Sequence variants of an antibody Fv against a bS18 acetyltransferase

The target is [ribosomal protein bS18]-alanine N-acetyltransferase from Alphaproteobacteria.

Target sequence: MRLEVLHIAHSEMIAHLHKESFDENWSIQAFADLVGLPATFGFMAHLQDQPAGFILCQGDEVEAEIITIATSPDFRRQGLAKALLRQACEKTKRMFLEVDEMNKGAIVFYKTMGFSQIARRKNYYTHSKAPKTDALVMERKND

Starting Fv, numbered sequentially along each chain: VH: QVQLVQSGAEVKKPGASVKVSCKAFGYISLLAFTHWVRQAPGQGLEWVGWIKPADGNTNYAQKFQGRVTMTRDTSISTAYMELSRLRSDDTAVYYCARDTLTTGALIIWGQGTMVTVSS VL: DIQMTQSPSSVSASVGDRVTIACRASESIGNKLNWYQQRPGKAPQLLIYAASNLQSGVPSRFSGSGSGTDFTLTINSLQPEDFATYYCQQNYTSTYTFGGGTKLEIK

A model of the two together, with the target as the first chain:
């Protein structure tokens, strides 16, 4: 596994990785816009010389937020999300995120990685044929 | 230091549309929402809606549903609110504001944009 | 939507006085109640979040209390710069609502 600093030139690769993981598809230009912002930072993970995952964050060495994290379904259970998250958390003293209360797998993963719930935003997520769900706001204090 | 700077005052006729911009300077959270709040002359604050800059998801007060559209352009750190089919009771100062991820309180406010709707 | 009722709608007080402003929610909102100050011709500014927590830079003469449906903003030892309108606002749901405001006039 090789990690490299996320660069605007990766925008097409990360758009593809994101599309594999999420129903909502962000355009290549949307990722280029985000990566181009001054406070944006992130990492790309490679396995077998192939793009395998990424994490995108915004913030500074005091506080930052995870904007999105995605890993290729083709490279499941290889510790990619864990490696990406650890690398990103080394860049800041406090990392924040929000997650759908229904995404139990992600919540368990973040708790395992040292995140704890610090807030809840009621009826935050809209679903086309289901009741709205809450967002959990989670924080990791880093060494 | 984060600042929100809004576009200038607008004078519109009934039936027209207005689009107000809100540009952020400095670090801002993409997970925190940009809210729009209006205040008619001599009246209280009225919440119009929010947009999440990271994904463009929106939520509008029911009163404005069908007449308001909130958008953003993350490349220039700018949010927009467009209100259509204007009427005289839409005359107000329109504020943008940013919430905080942990509490949802509106911590950072723009200077306001006066929108006057008159025949 | 959750309705927020403020009282009184206006109050006149002297420098040094203690002023109390009430805010009532139409249903329980836990501690998801914020207070804002708006000086004439200016944008609102956050004073209190989560019912009782002072925003950074807010003088200690401001305090908030309450939970559920009944909340109070208190200003101890009123100062001339406290001439303003005060709003409560709930964020228990994703649809925010404000109280009607309380205008504080200093004599």
């Amino acid at each position: 596994m090789r990690l490299e600093v996320l660069h605007i030139a990766h925008s097409e690769m990360i758009a593809h990785l994101h599309k594999e993981s999420f129903d909502e598809n962000w355009s290549i230009q949307a990722f280029a816009d985000l990566v181009g912002l001054p406070a944006t930072f992130g990492f790309m993970a490679h396995l077998q010389d192939q793009p395998a995952g990424f994490i995108l964050c915004q913030g500074d060495e005091v506080e930052a937020e995870i904007i999105t994290i995605a890993t290729s379904p083709d490279f499941r259970r290889q510790g990619l999300a864990k490696a990406l998250l650890r690398q990103a958390c080394e860049k800041t003293k406090r990392m924040f995120l929000e997650v759908d209360e229904m995404n139990k797998g992600a919540i368990v993963f973040y708790k395992t990685m040292g995140f704890s719930q610090i807030a809840r935003r009621k009826n935050y997520y809209t679903h086309s044929k289901a009741p709205k769900t809450d967002a959990l706001v989670m924080e990791r204090k880093n060494d | 230091q984060v600042q929100l700077v809004q576009s200038g005052a607008e004078v519109k006729k009934p039936g027209a549309s207005v689009k107000v911009s809100c540009k952020a300077f400095g670090y801002i959270s993409l997970l925190a929402f940009t809210h729009w709040v209006r205040q008619a002359p001599g009246q209280g604050l009225e919440w119009v809606g929010w947009i999440k800059p990271a994904d463009g998801n929106t939520n509008y007060a029911q009163k404005f549903q069908g007449r308001v559209t909130m958008t953003r352009d993350t490349s220039i750190s700018t949010a927009y609110m467009e209100l259509s089919r204007l009427r005289s009771d839409d005359t107000a100062v329109y504020y943008c504001a940013r919430d905080t991820l942990t509490t949802g309180a509106l911590i950072i406010w723009g200077q306001g944009t006066m929108v006057t709707v008159s025949s | 939507d959750i309705q927020m009722t403020q009282s009184p709608s206006s109050v006149s007080a002297s420098v040094g006085d203690r002023v109390t402003i009430a805010c009532r929610a139409s249903e329980s909102i836990g501690n998801k109640l914020n207070w804002y100050q708006q000086r004439p011709g200016k944008a609102p500014q956050l004073l209190i979040y989560a019912a009782s927590n002072l925003q950074s830079g807010v003088p200690s003469r401001f305090s908030g209390s309450g939970s559920g449906t009944d909340f109070t903003l208190t200003i101890n030892s009123l100062q001339p710069e406290d001439f303003a309108t005060y709003y409560c606002q709930q964020n228990y749901t994703s649809t925010y609502t404000f109280g009607g405001g309380t205008k504080l006039e200093i004599k």

All structures and binding outcomes described here are computed predictions, not measurements.

1. Problem: What happens when VH L101T puts a small, polar side chain into CDR-H3? Solution: The modelled interface deteriorates, and the starting design remains the incumbent, the best design so far. VH L101 rests against target E65, F96 and V137, all in strands. The threonine variant cannot be placed reliably on the target, so its contacts are unknown. Threonine may be too short and polar to cover this largely hydrophobic patch.

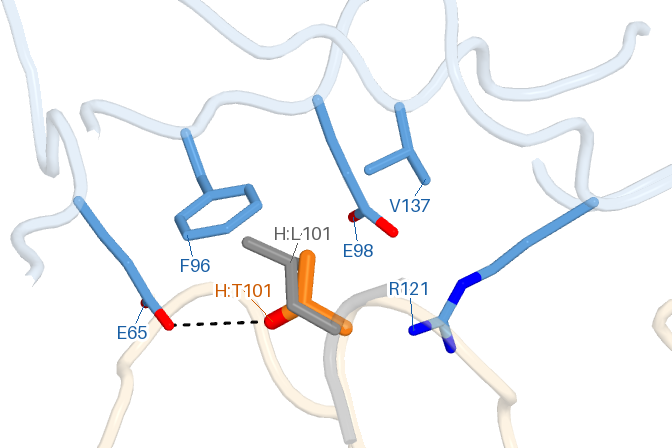
VH L101T, with the old side chain in gray, the new one in orange, and target E65, F96, E98, R121 and V137 in blue. Dashes in these pictures mark polar contacts in a single prediction; the text counts only contacts that most of the models share.

2. Problem: How does VH F33I, which trades an aromatic ring for a branched aliphatic group in CDR-H1, compare with the incumbent? Solution: The prediction is essentially unchanged, and the mutation is not kept. Phenylalanine lies against target Y124, while isoleucine meets both Y124 and R121. VH K52 also settles against target Y124 and hydrogen-bonds to its backbone. The ring appears dispensable, although the added contacts bring no clear benefit.

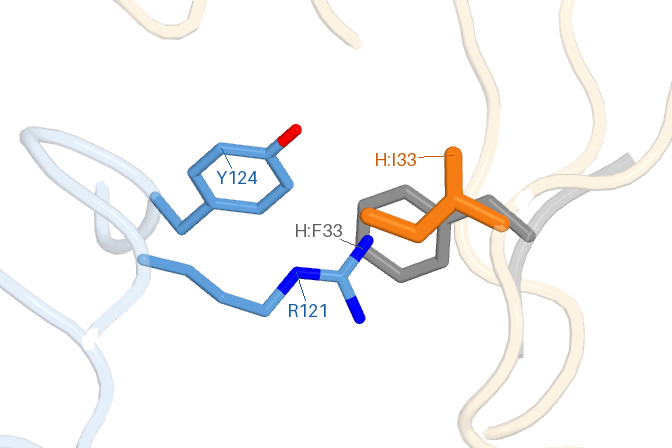
VH F33I beside target R121 and Y124.

3. Problem: In CDR-L3, VL T93N exchanges a hydroxyl side chain for an amide. What follows? Solution: A predicted gain makes this variant the incumbent. Threonine only grazes target K122, whereas asparagine lies against the neighboring loop residue N123 and hydrogen-bonds to it. The amide's longer reach plausibly suits this polar loop. Elsewhere, hydrogen bonds form from the VH L30 backbone to target E65 and from VH K52 to target Y124. VL S94 loses its bond to the target N123 backbone, and VH L101 eases away from target V137.

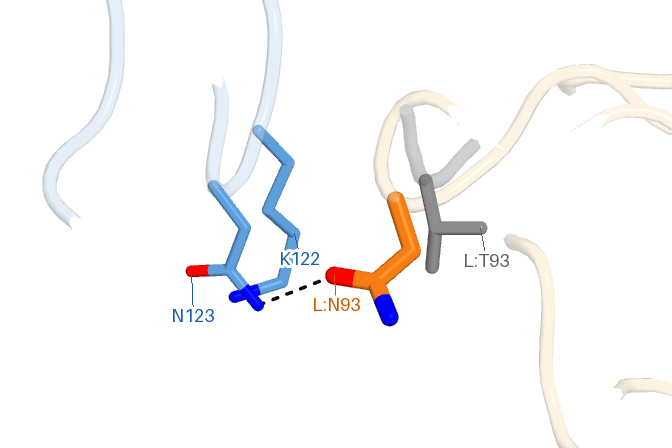
VL T93N with target K122 and N123.

4. Problem: What is the effect of enlarging a hydrophobic residue in CDR-H1 with VH L30F? Solution: The result is a predicted loss, so leucine stays. Phenylalanine preserves leucine's packing against target Q58 and I67 and its backbone hydrogen bond to E65, and it also reaches L34 in a target helix. Next door, however, VH L31 leaves target I67 for F96 and L97. The ring may be pushing its neighbor out of a more favorable position.

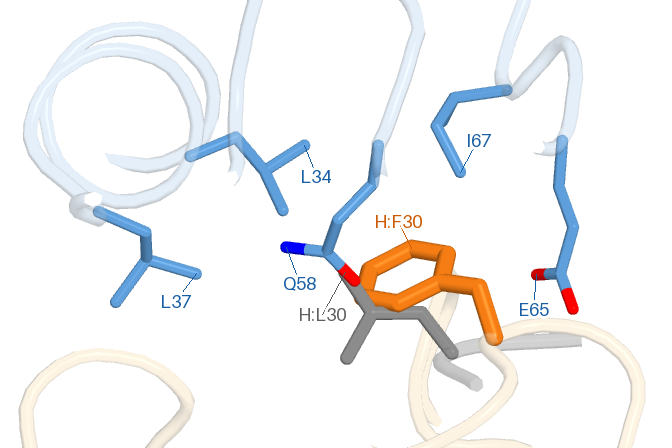
VH L30F among target L34, L37, Q58, E65 and I67.

5. Problem: VH D99E lengthens an acidic side chain in CDR-H3. How does the variant fare? Solution: It is level with the incumbent in the prediction, and aspartate is retained. In the incumbent, VH D99 only brushes target R121. Glutamate forms a salt bridge with it, and VH L101 regains contact with target V137. Aspartate makes the same bridge in the starting design, which suggests that either acid can serve here.

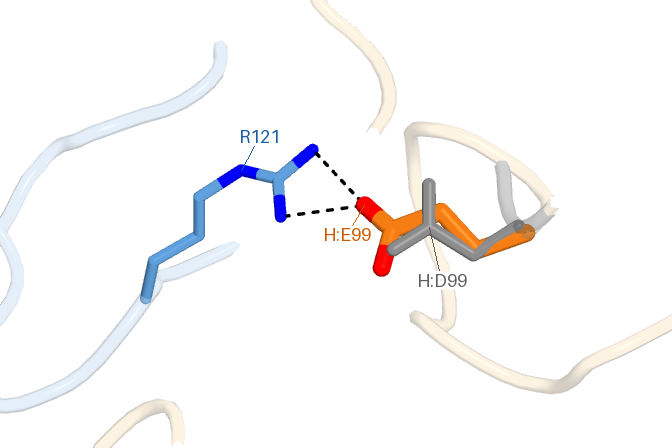
VH D99E next to target R121.

6. Problem: What does an amide in place of leucine, VH L101Q, do in CDR-H3? Solution: The modelled interface deteriorates, and the incumbent stands. Here leucine makes only glancing contact with target E65, F96, E98, A119, R121 and V137. Glutamine hydrogen-bonds to target E98, while VH T102 meets target A119 and VL Y96 bonds to target R121, but VH W50 loses its packing against target Y124. The new bonds may not repay the cost of taking a polar group out of water.

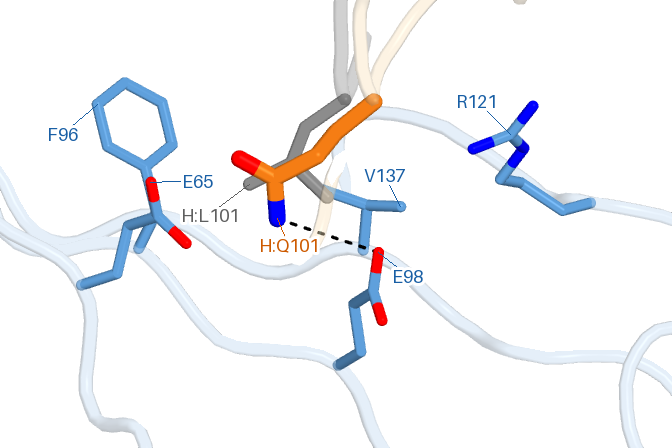
VH L101Q among target E65, F96, E98, R121 and V137.

7. Problem: How does the design respond when VH F33E introduces a negative charge into CDR-H1? Solution: Predicted binding holds steady, and the mutation is set aside. Phenylalanine in the incumbent lies against target R121 and Y124. Glutamate forms a salt bridge with the first and both contacts and hydrogen-bonds to the second. It also comes close to the acidic target E98, and VH K52 loses its hydrogen bond to target Y124, so the benefits and costs may cancel.

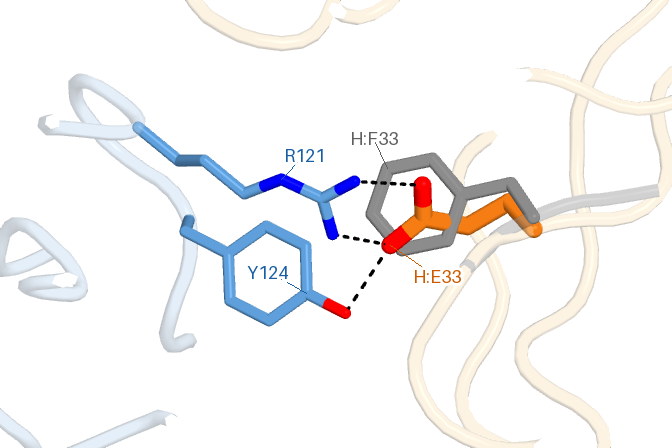
VH F33E with target R121 and Y124.

8. Problem: VL N93R places a long, positively charged side chain in CDR-L3. What is the outcome? Solution: This is a predicted loss, and asparagine remains. Its hydrogen bond and packing with target N123 give way to faint contact between arginine and target K122 and N123. VH L30 also loses its backbone bond to target E65, and VH K52 parts from target Y124. Arginine is probably too long for this spot, and its charge may sit poorly beside the target lysine.

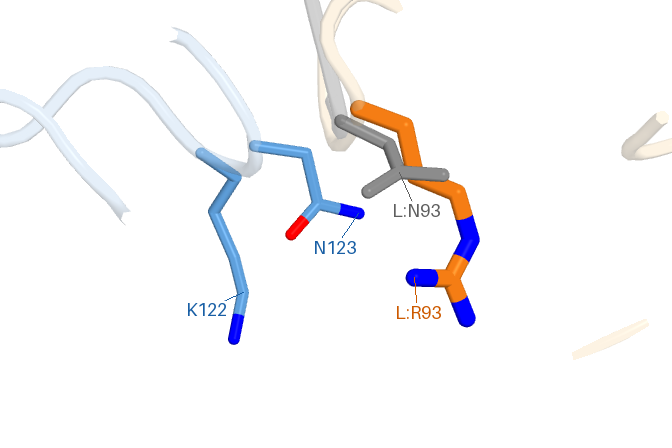
VL N93R beside target K122 and N123.

9. Problem: What comes of replacing the CDR-H1 phenylalanine with leucine, VH F33L? Solution: The modelled interface improves, and the variant becomes the incumbent. Both side chains press against target R121 and Y124. Elsewhere, VH L101 closes onto target F96 and V137, while VH K52 stops packing against target Y124. Since position 33 keeps the same partners, the benefit may come from a shape that lets CDR-H3 settle, though the contacts alone do not establish this.

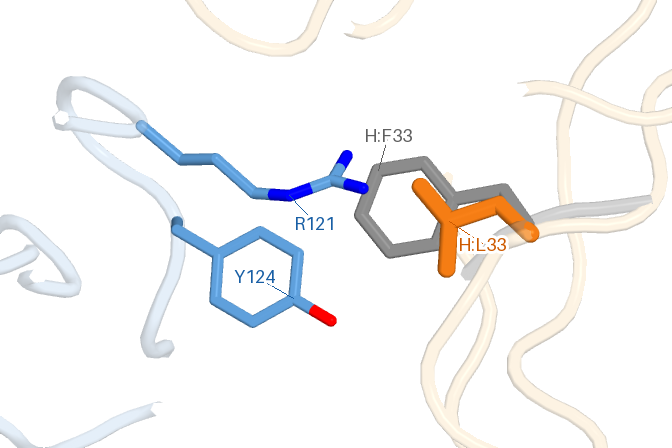
VH F33L alongside target R121 and Y124.

10. Problem: What happens when VH S29G removes a side chain from CDR-H1? Solution: There is no appreciable predicted change, so serine is kept. Its hydrogen bond to target E65 disappears, leaving glycine just within reach of target Q58 and E65. The VH L31 backbone now bonds to target E65 and VH Y27 to the target Q58 backbone, although the VH T100 backbone lets go of target R121. The loop seems able to compensate for the missing hydroxyl.

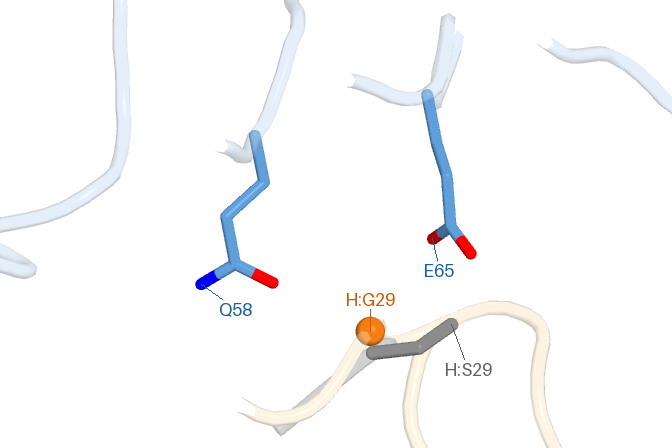
VH S29G near target Q58 and E65.

11. Problem: VH Y27L swaps a large aromatic residue in CDR-H1 for a smaller aliphatic one. How does it compare? Solution: It brings a predicted gain and is carried forward in the new incumbent. Tyrosine spreads over target A39, Q58 and G59, whereas leucine contacts only Q58. The VH L31 backbone gains a hydrogen bond to target R121, and VH L101 draws back from target F96. A smaller residue may let the loop sit more comfortably, even though it covers less of the target.

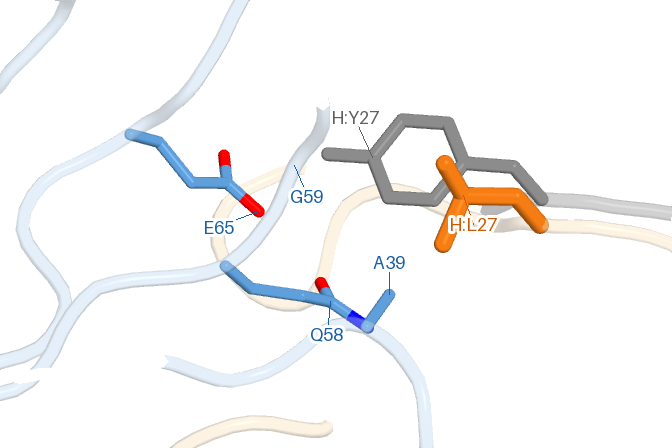
VH Y27L with target A39, Q58, G59 and E65.

12. Problem: What does a flexible, positive side chain do in CDR-H1, as in VH S29K? Solution: The modelled interface is neither better nor worse, and the incumbent is unchanged. Serine hydrogen-bonds to target E65, while lysine lies along it and forms a salt bridge with target E63. The VH L30 backbone switches its bond from target E65 to Q58, VH T74 meets target L37, and VH T102 leaves target I118. This looks like an even exchange of interactions.

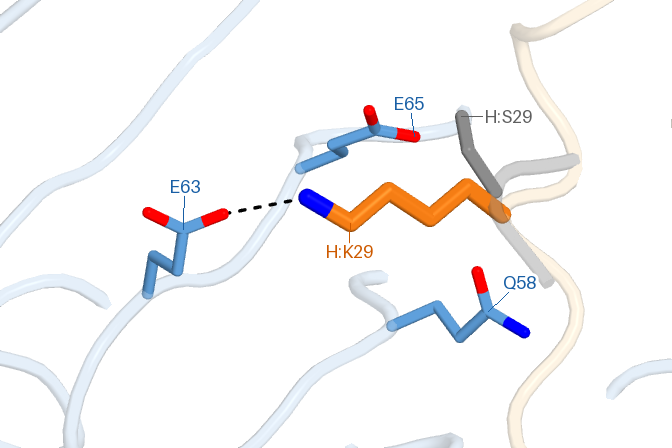
VH S29K near target Q58, E63 and E65.

13. Problem: VH D55N neutralizes an acid in CDR-H2 while preserving its size. What results? Solution: Predicted binding stays about the same, and the mutation is not adopted. Both residues rest against target W26, and asparagine removes the close approach of like charges with target E24. VH L101 gains contact with target F96 and E98, while the VH L31 backbone loses its bond to target R121. The repulsion may be mild to begin with, perhaps because water screens it.

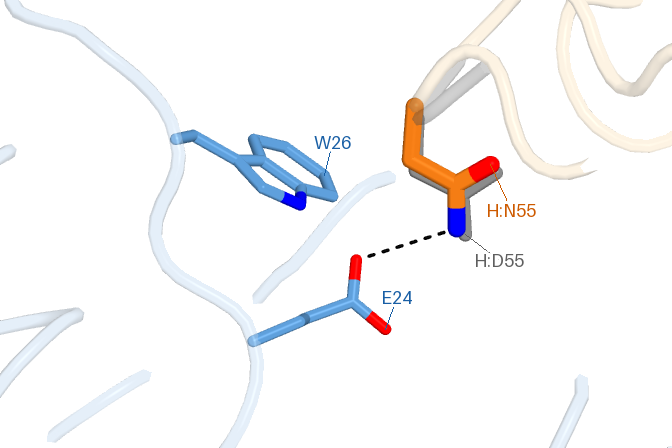
VH D55N beside target E24 and W26.

14. Problem: What is the effect of VH L33I, which replaces a CDR-H1 leucine with its isomer? Solution: The modelled interface deteriorates sharply, so leucine stays. Either residue contacts target R121 and Y124. With isoleucine, VH L27 leaves target Q58 and the VH L31 backbone bond to target R121 breaks, despite added packing by VH L31 and L101. Branching nearer the backbone may suit this loop less well. Isoleucine matches phenylalanine in variant 2, in a different background, and the contacts do not fully explain so large a drop.

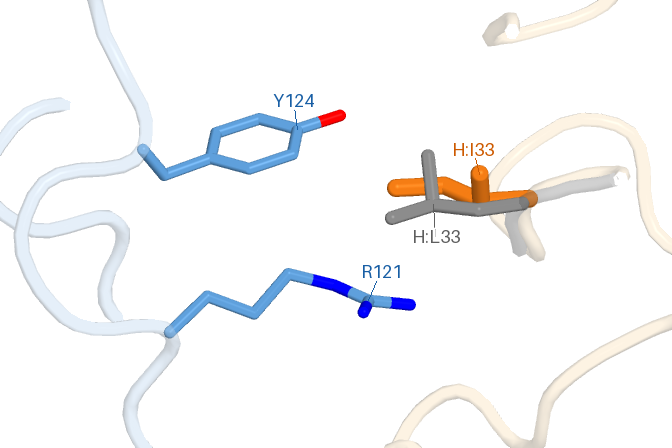
VH L33I next to target R121 and Y124.

15. Problem: In CDR-H2, VH K52F substitutes an aromatic ring for a charged side chain. How does the design fare? Solution: A large predicted loss leaves the incumbent in place. Lysine forms a salt bridge with E98 on a target strand, which phenylalanine cannot do. No dependable binding arrangement emerges for the variant, so new contacts cannot be described. Loss of the charge pair is a likely cause, and the ring's bulk may contribute.

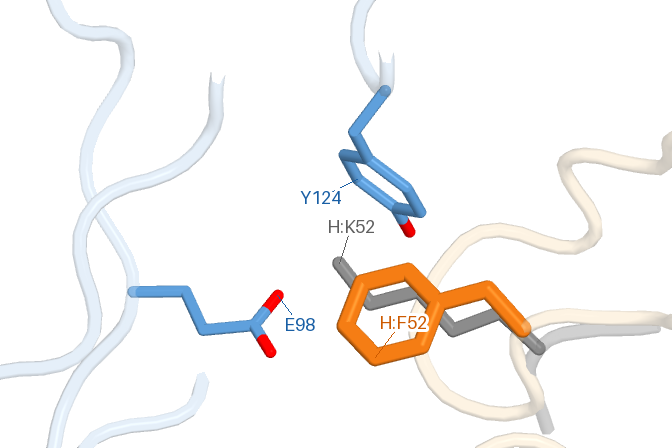
VH K52F with target E98 and Y124.

16. Problem: What follows when VH A32Q extends a small CDR-H1 residue into a longer, polar one? Solution: The modelled interface deteriorates, and alanine is retained. Both residues merely skim target R121, so glutamine adds no direct interaction. VH L27 loses target Q58 and the VH L31 backbone loses its bond to target R121, although VH L101 gains target F96 and E98. The extra bulk may disturb how CDR-H1 sits.

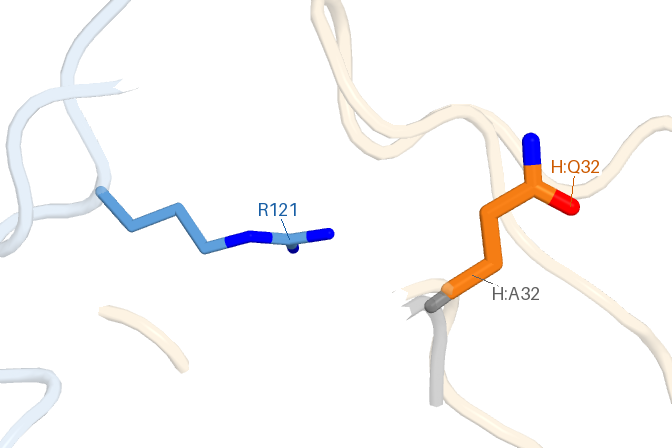
VH A32Q near target R121.

The best design overall is variant 11, which carries VL T93N, VH F33L and VH Y27L. Its predicted gain over the starting Fv is large, and its interface is modelled with confidence.

Final sequence: VH: QVQLVQSGAEVKKPGASVKVSCKAFGLISLLALTHWVRQAPGQGLEWVGWIKPADGNTNYAQKFQGRVTMTRDTSISTAYMELSRLRSDDTAVYYCARDTLTTGALIIWGQGTMVTVSS VL: DIQMTQSPSSVSASVGDRVTIACRASESIGNKLNWYQQRPGKAPQLLIYAASNLQSGVPSRFSGSGSGTDFTLTINSLQPEDFATYYCQQNYNSTYTFGGGTKLEIK

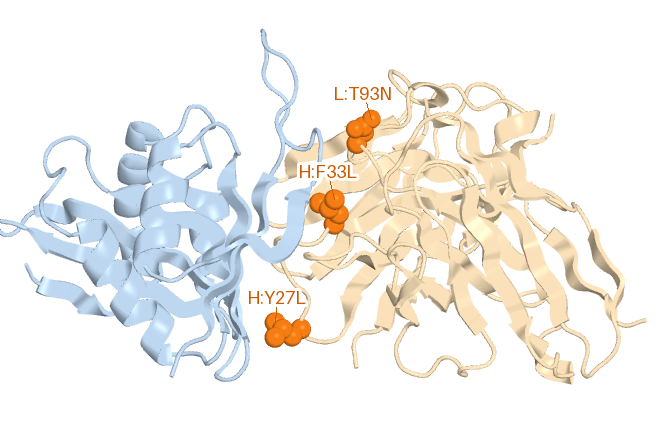
The whole final complex, with the target in pale blue, the binder in pale orange, and side chains that differ from the start as orange spheres.

Against this target, the predictions favor medium-sized hydrophobic side chains along CDR-H1. Leucines at VH 27, 30 and 31 together cover target strand residues Q58, E65 and I67. VH L33 lies against target R121 and Y124, with VH W50 also meeting Y124. In CDR-H3, leucine is preferred over threonine or glutamine at VH 101, near target F96 and V137.

Among polar contacts, the predictions favor lysine at VH 52 opposite target E98, and asparagine at VL 93 against target N123, flanked by VL Y92 and S94 on target K122. Either acid serves at VH 99 near target R121. VH 29 tolerates serine, glycine or lysine, and VH 55 accepts aspartate or asparagine.

The changes to avoid, by the same predictions, are phenylalanine at VH 30 or 52, glutamine at VH 32, arginine at VL 93, and isoleucine in place of leucine at VH 33. An added hydrogen bond or salt bridge does not ensure a predicted gain, so each side chain is best judged together with its effect on the surrounding loops.